The target is a DUF5655 domain-containing protein from Alphaproteobacteria, and the binder is a 63-residue minibinder built from three helices.

Target sequence: MKFAQSLGSDVEIAPKKTSVSLRRKKQFALITPAIKTRIDLGVALKGEEPTARLETYNAMCSHRIRLEAVSDFDDDAKGWVKDAYSRSG

Starting binder sequence: GLREELKRAMRDFAEYIVYLIFGEPSPEEEEKEFEEMRKRLKELAEELGLTEEEWDAILEEED

Computed backbone of the complex, before any changes:
Amino acid sequence: MKFAQSLGSDVEIAPKKTSVSLRRKKQFALITPAIKTRIDLGVALKGEEPTARLETYNAMCSHRIRLEAVSDFDDDAKGWVKDAYSRSG
Amino acid sequence: GLREELKRAMRDFAEYIVYLIFGEPSPEEEEKEFEEMRKRLKELAEELGLTEEEWDAILEEED
Repeated sequence: MKFAQSLGSDVEIAPKKTSVSLRRKKQFALITPAIKTRIDLGVALKGEEPTARLETYNAMCSHRIRLEAVSDFDDDAKGWVKDAYSRSG
Repeated sequence: GLREELKRAMRDFAEYIVYLIFGEPSPEEEEKEFEEMRKRLKELAEELGLTEEEWDAILEEED
């Protein structure tokens, strides 16, 4: 089953010059290329306990998940994106 | 210029991740495309001689 089916159709994909913001009423994810040639997938999960995979990030997106290969976008990462989506509505 | 090419390549990479989130990517094609985009960004950054601070400045210009 596609991960996209777990996210509602109300998601706005908002490209910036160097990144992409995902929004509902507010931004729930921010996709940013990092200098180490990885993706920093920022997610709005204010209050969530950090882990090795779910690091603290910044004021706009409280946490980040580092993606260095497609396999890094796994069930854990998908779960965190879905959680952030759920909280932003 | 190279700086504008870098910004475009950065956005293209971020948009590709949106495709991974919402599309039906082929596993073999995904890994190849991901690595090609990483390589392109690395080449541009090296040609420009960017420090981590300069990279961060590019990210903040539009935010």

All structures and binding effects described here come from computation; none has been measured.

The first variant carries two substitutions, M to G at position 10 and F to E at position 34. In terms of binding the target, the pair presumably makes the binder far inferior to the parent sequence, which is retained. In the parent, M10 on helix 1 rests against target T18 and P33, while F34 on helix 2 covers E68, A69 and V70. The variant has no reliably predicted placement, so its new contacts cannot be read. Glycine removes a hydrophobic side chain and glutamate puts a negative charge where an aromatic ring sat, close to target E68; either change could contribute.

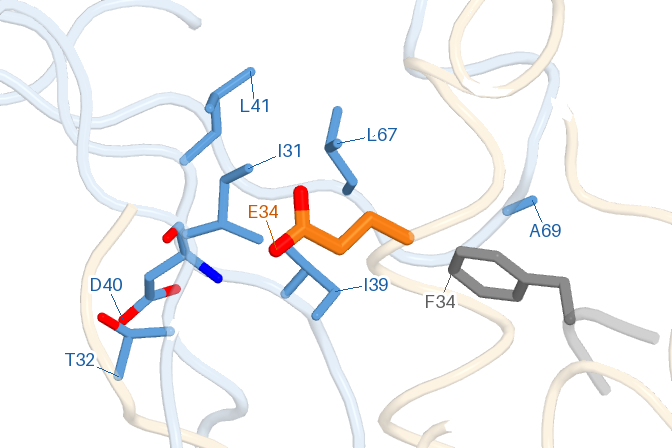
F to E at position 34, with the old side chain in gray, the new one in orange and target residues including I39, L41, L67 and A69 in blue; the variant is laid onto the earlier pose. Throughout, dashed lines are the polar contacts of just the one model drawn; only those that persist from model to model count as bonds in the text.

The second variant combines E to K at position 15 with F to H at position 22, both on helix 1. It should bind the target far less avidly than the parent sequence, by prediction, and is not carried forward. F22 sits among target A4, L7, V11, I13 and L22, whereas E15 makes only marginal contact with P15 and V20. Again the model gives no dependable pose. A plausible reason is that histidine, being more polar, suits this greasy pocket poorly, though the lysine may also matter.

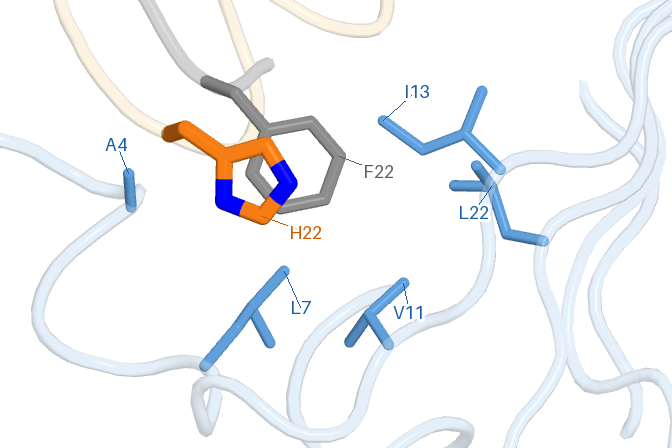
F to H at position 22, laid onto the earlier pose, with target A4, L7, V11, I13 and L22.

The third variant has G to S at position 1 and W to Y at position 55. Under these substitutions, binding to the target is predicted to be essentially unaffected, and the parent sequence stays. Position 1 has no steady contact before or after. On helix 3, W55 hydrogen-bonds to the backbone of target P33 and lies against P33, A34 and I35. Y55 keeps the hydrogen bond but retains packing only on A34. Nearby, L59 gains contact with P33 and a backbone hydrogen bond to T18, which may offset the smaller ring's lost packing.

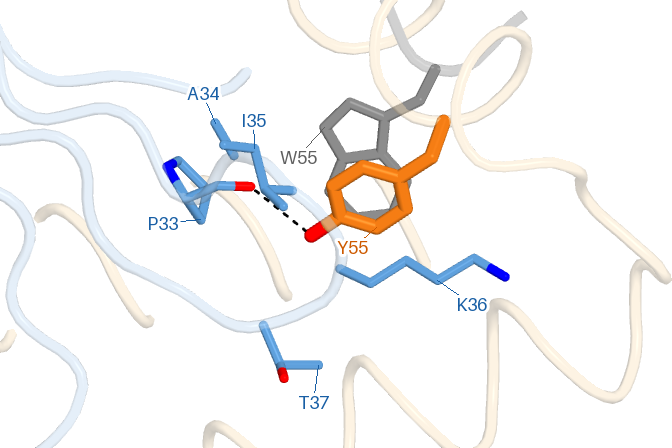
W to Y at position 55, with target P33, A34, I35, K36 and T37.

The fourth variant brings four substitutions: F to Q at position 22, L to I at position 41, E to G at position 62 and D to Q at position 63. The predicted interaction between the target and this variant benefits, and it becomes the new parent sequence. Q22 touches the A4 and I13 region only lightly, giving up the packing of F22. I41, on helix 2, now packs on T37. G62, near the end of helix 3, exchanges side-chain packing on K17 for a backbone-to-backbone hydrogen bond with it, and Q63 gives up the salt bridge of D63 with K16. The contacts do not show which substitution drives the gain, and the loss of packing at position 22 makes it harder to explain.

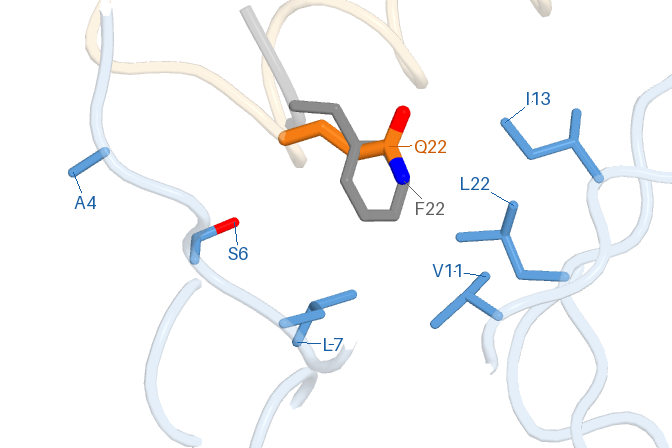
F to Q at position 22, with target A4, S6, L7, V11, I13 and L22.

The fifth variant pairs L to H at position 20 with F to I at position 34. In terms of binding the target, it is presumably inferior to the parent sequence, which is kept. L20 on helix 1 only grazes V70 and F73, and H20 has no steady contact at all. F34 leaves E68, A69 and V70, and I34 packs on target R38 instead as the whole pose shifts. Isoleucine lacks the aromatic ring and may not hold the original patch, but the two substitutions are not separated.

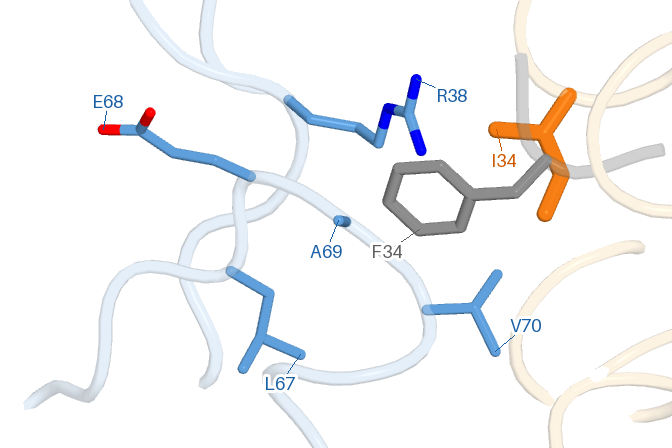
F to I at position 34, with target R38, L67, E68, A69 and V70.

The sixth variant has K to E at position 7 and V to A at position 18, both on helix 1. It should bind the target about as the parent sequence does, according to the prediction, so the parent is unchanged. K7 packs on T18; E7 keeps that contact and adds packing and a salt bridge with target K17, as opposite charges allow. V18 packs on I13, V20 and L22, while the smaller A18 reaches only I13. The new charge pair may compensate for the lost hydrophobic contact.

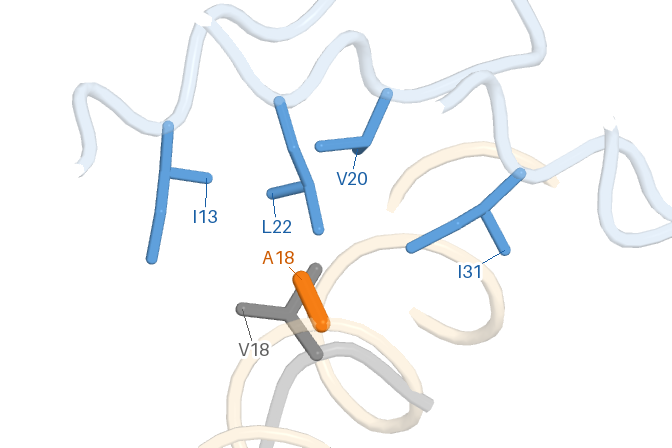
V to A at position 18, with target I13, V20, L22 and I31.

The seventh variant substitutes F to M at position 13 and E to K at position 15. Under these changes, binding to the target is predicted to be worse, and the parent sequence remains. M13 still packs on I39, as F13 does, and K15 gains packing on P15. Farther away, E31 on helix 2 loses its contact with A69 and its hydrogen bond to the backbone of S71. Those distant losses may contribute, but the local contacts alone do not account for the result.

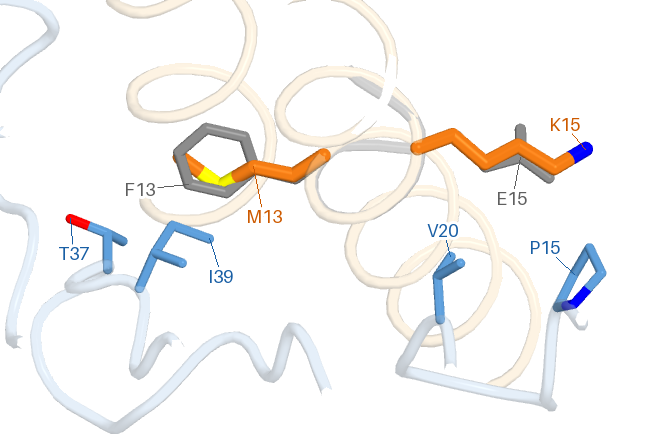
F to M at position 13 and E to K at position 15, with target P15, V20, T37 and I39.

The eighth variant carries E to Q at position 31 and W to Y at position 55. The interaction between the target and this variant is predicted to benefit, and it becomes the new parent sequence. E31 packs on A69 and V70 and hydrogen-bonds to the backbone of V70 and S71; Q31 keeps the A69 contact and the bond to V70. Y55 gains a hydrogen bond to the backbone of P33 and still packs on A34 and I35, while L59 gains contacts with T18 and P33. The same substitution at position 55 is neutral in the earlier background, so the gain may depend on Q31 or on the changed surroundings.

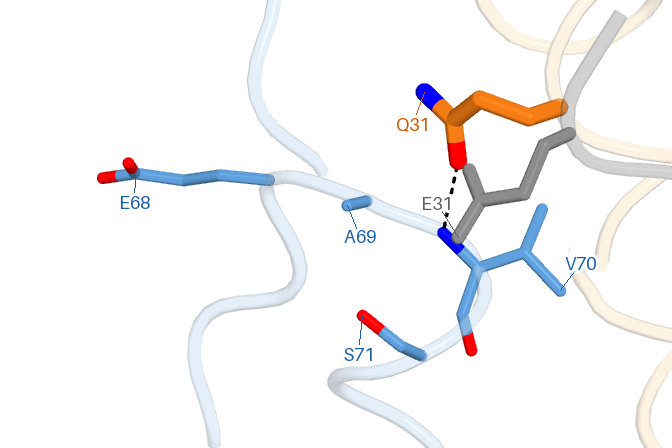
E to Q at position 31, with target E68, A69, V70 and S71.

The ninth variant has I to M at position 21 and Y to F at position 55. In terms of binding the target, it is presumably on par with the parent sequence, which stays in place. I21 on helix 1 packs on I31, L41 and F73; M21 keeps these and adds F3 and L22. F55 retains A34 and I35 but, without a hydroxyl, loses the hydrogen bond to the backbone of P33. The added hydrophobic contact may balance that loss.

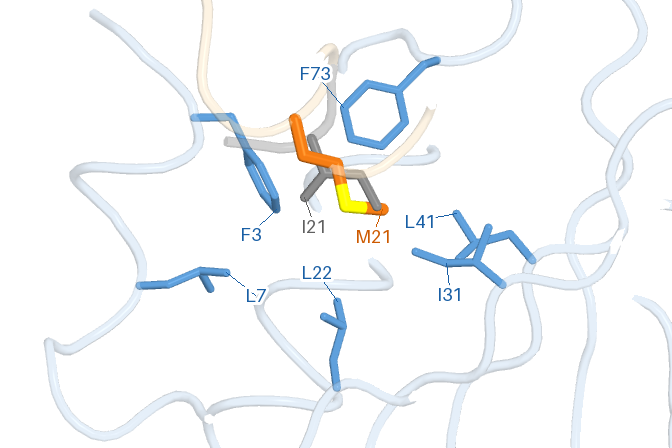
I to M at position 21, with target F3, L7, L22, I31, L41 and F73.

The tenth variant combines M to L at position 10 with E to A at position 35. It should bind the target far less avidly than the parent sequence, as modelled, and is set aside. L10 keeps the contacts of M10 with T18 and P33, and position 35 on helix 2 has no steady contact in either case. On helix 3, L59 loses its packing on T18 and G62 loses its backbone hydrogen bond to T18. These losses seem small beside so large a drop, which the contacts leave largely unexplained.

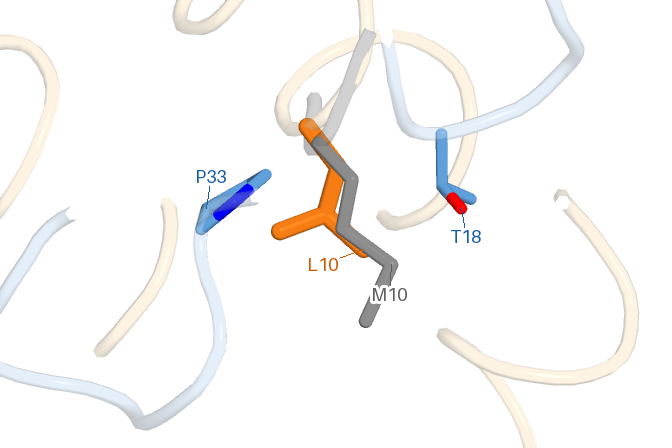
M to L at position 10, with target T18 and P33.

The eleventh variant substitutes F to W at position 34 and G to L at position 62. Under these changes, binding to the target is predicted to be far worse, and the parent sequence is kept. W34 retains E68, A69 and V70 and adds I39 and L67. L62 packs on K17 and T18 but loses the backbone hydrogen bonds that G62 makes with them. Added bulk may be poorly tolerated at one or both positions, even though the contact list grows at position 34.

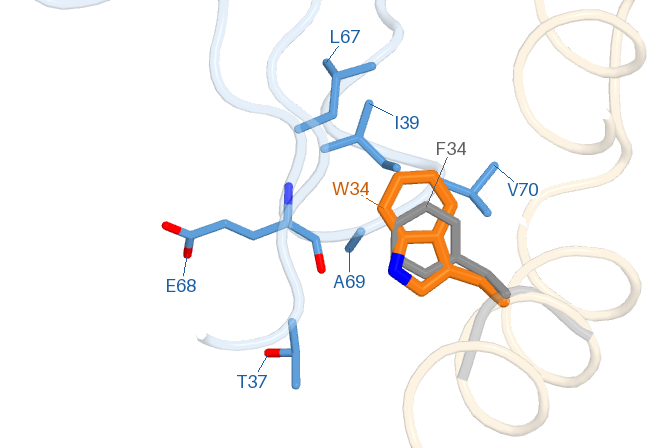
F to W at position 34, with target T37, I39, L67, E68, A69 and V70.

The twelfth variant has V to I at position 18 and Q to K at position 31. The predicted interaction with the target suffers greatly, and the parent sequence stands. I18 keeps the contacts of V18 with I13, V20 and L22 and adds I31. K31, by contrast, loses both the packing on A69 and the hydrogen bond to the backbone of V70. The loss at position 31 is the more visible candidate, though the extra bulk at position 18 cannot be excluded.

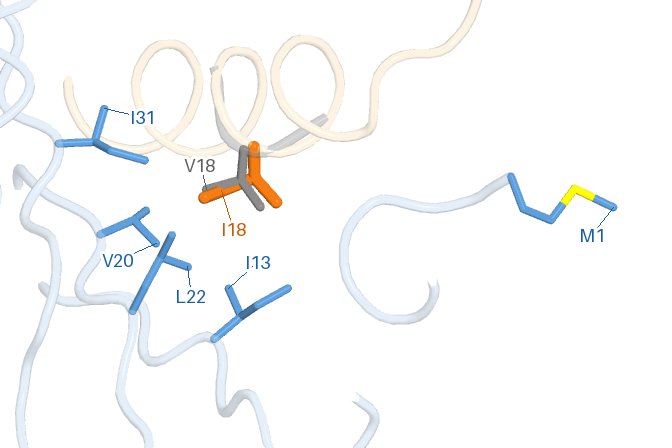
V to I at position 18, with target M1, I13, V20, L22 and I31.

The thirteenth variant carries E to N at position 30 and Q to N at position 63. In terms of binding the target, it is presumably inferior to the parent sequence, which is retained. N30 on helix 2 packs on V70 just as E30 does. At the end of the chain, Q63 hydrogen-bonds to T32, whereas N63 only brushes K16 and T18. The shorter side chain may fail to keep that bond, and neighboring L59 and G62 also lose contacts with T18.

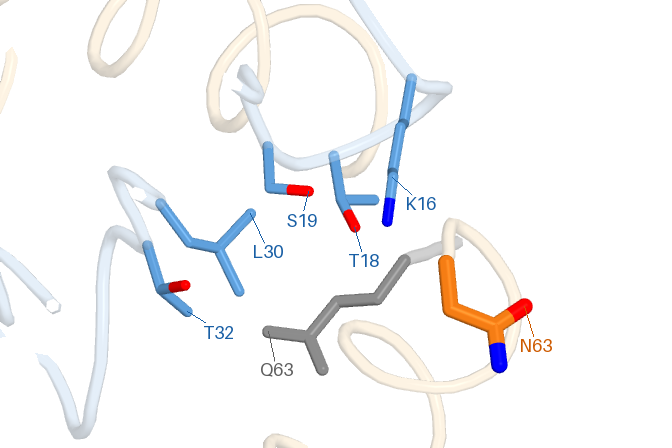
Q to N at position 63, with target K16, T18, S19, L30 and T32.

The fourteenth variant pairs E to H at position 52 with Q to I at position 63. It should bind the target less avidly than the parent sequence, by prediction, and is not adopted. H52 on helix 3 keeps the contact of E52 with I35 and adds K36. I63 replaces the hydrogen bond to T32 with packing on T18 and P33 and a backbone bond to K17. Meanwhile K7 and M10 lose T18, and R11 loses K17, so the local gains may come at the expense of helix 1.

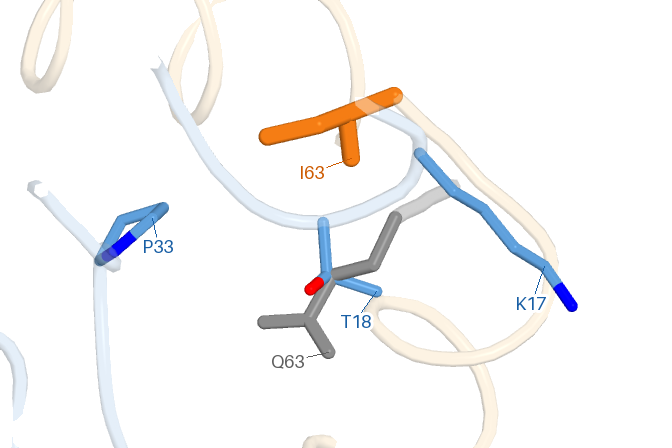
Q to I at position 63, with the old binder laid onto the new pose and target K17, T18 and P33.

The fifteenth variant has R to D at position 11 and Y to E at position 19, both on helix 1. Under these substitutions, binding to the target is predicted to be far worse, and the parent sequence stays. R11 packs on K17, and Y19 lies near M1 with little contact. The variant has no trustworthy modelled pose. Since aspartate could in principle attract the lysines nearby, simple charge pairing does not explain the drop.

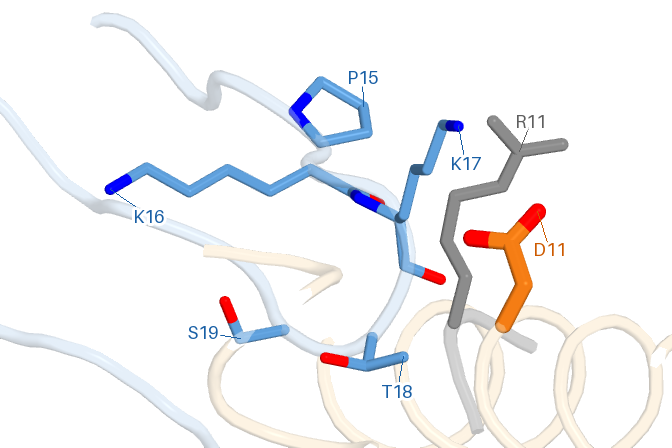
R to D at position 11, with target P15, K16, K17, T18 and S19.

The sixteenth variant brings V to T at position 18, L to F at position 20, E to Q at position 52 and Q to E at position 63. The predicted interaction with the target suffers severely, leaving the parent sequence unchanged. T18 keeps I13 and V20 but exchanges L22 for I31, and F20 gains firm packing on V70 and F73. Q52 loses its contact with I35, and E63 loses the hydrogen bond to T32. Several small losses may add up, but no single substitution can be blamed.

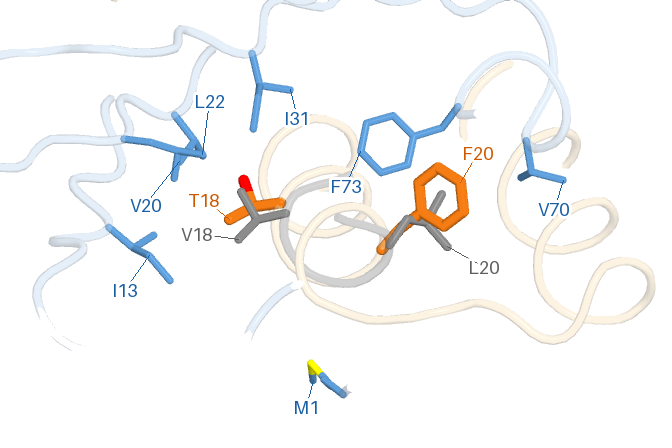
V to T at position 18 and L to F at position 20, with target M1, I13, V20, L22, I31, V70 and F73.

The seventeenth variant substitutes I to E at position 17, V to A at position 18, E to R at position 24 and Q to L at position 31. In terms of binding the target, it is presumably far inferior to the parent sequence, which is kept. I17 packs on I31 and I39, V18 on I13, V20 and L22, and Q31 on A69, while E24 in the loop after helix 1 barely meets K2. No confident placement is predicted for the variant. A charged glutamate against I31 and I39 is a likely contributor, though not an isolated one.

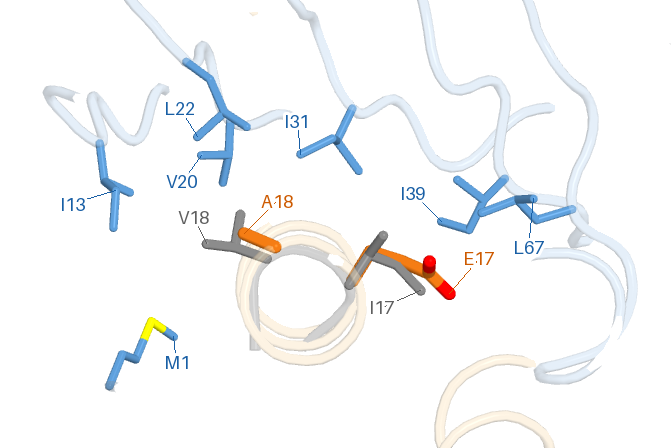
I to E at position 17 and V to A at position 18, laid onto the earlier pose, with target M1, I13, V20, L22, I31, I39 and L67.

The eighteenth variant has R to S at position 38 and D to S at position 56. It should bind the target more avidly than the parent sequence, according to the prediction, and becomes the new parent. The binder's R38, on helix 2, packs on and hydrogen-bonds to T37 and also bonds to the backbone of E68. S38 gives these up and only grazes the target's own R38. Position 56 has little contact either way. Removing a positive charge near target R38 may help, as binder E35 now forms a salt bridge with that arginine and F34 gains I39.

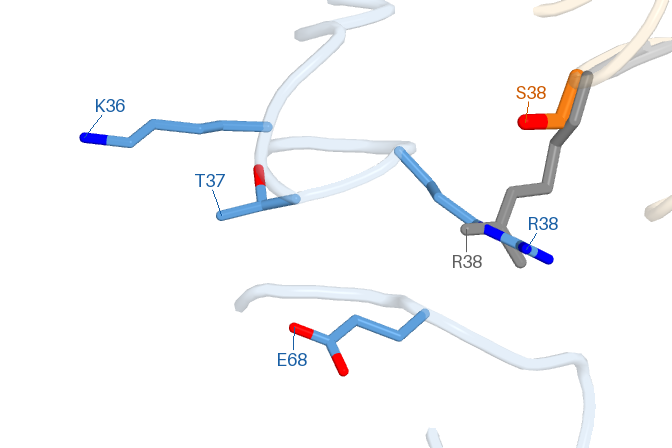
R to S at binder position 38, with target K36, T37, R38 and E68.

The nineteenth variant carries M to K at position 10, I to T at position 21, F to I at position 34 and E to K at position 35. Under these substitutions, binding to the target is predicted to be far worse, and the parent sequence stands. M10 packs on T18 and P33, I21 on F3, I31 and F73, and F34 on a patch from R38 to V70, while E35 pairs with target R38. The variant has no reliable pose. Lysine at position 35 would replace that attraction with repulsion, one possible cause among four changes.

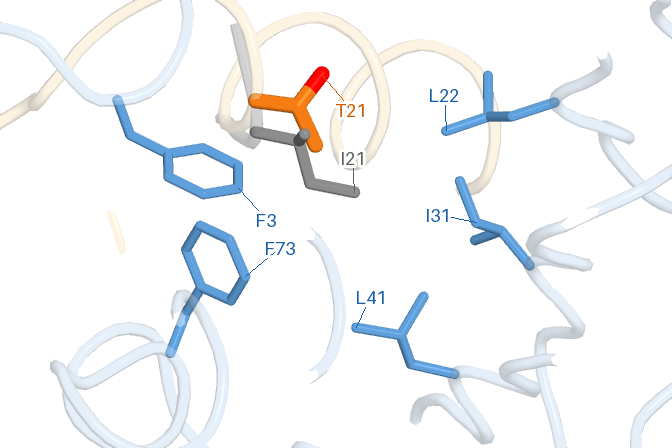
I to T at position 21, laid onto the earlier pose, with target F3, L22, I31, L41 and F73.

The best design overall is therefore the variant with S38 and S56, which also carries Q22, Q31, I41, Y55, G62 and Q63. It is predicted to bind far better than the starting design, with a confidently modelled interface.

Final binder sequence: GLREELKRAMRDFAEYIVYLIQGEPSPEEEQKEFEEMSKRIKELAEELGLTEEEYSAILEEGQ

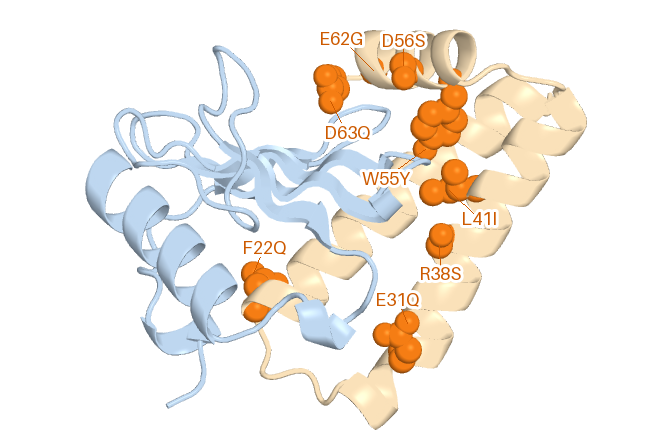
The whole final complex, with the target in pale blue, the binder in pale orange and the side chains that differ from the start as orange spheres.

Taken together, the predictions favor a binder whose helix 1 presents a hydrophobic face to this target. M10 meets T18 and P33, F13 and I17 meet I39, and V18 and I21 reach the cluster around I13, L22, I31 and F73. Methionine is tolerated at position 21, and alanine at position 18 in one of its two backgrounds. No replacement tried at position 10 holds up, although each arrives with other changes.

On helix 2, phenylalanine at position 34 is the favored partner for A69 and V70: glutamate, isoleucine and tryptophan all appear in weaker variants, never alone. Glutamine suits position 31, where lysine and leucine accompany large losses. Near target R38, the predictions favor a negative charge at position 35 and a small neutral residue at position 38, rather than more positive charge.

On helix 3, an aromatic residue at position 55 fits against A34 and I35, with tyrosine adding a hydrogen bond to P33. Glycine at position 62 permits backbone bonds to K17 and T18, and glutamine at position 63 can reach T32; asparagine, isoleucine and glutamate there all occur in poorer variants. Position 22 is less clear, since glutamine appears in an improved variant and histidine in a much weaker one.

What the predictions advise against is charge facing the hydrophobic strands, and trusting added contacts alone: several variants gain packing and are still predicted to bind worse. Because most substitutions were tested in combination, these preferences are best treated as hypotheses to be checked one position at a time.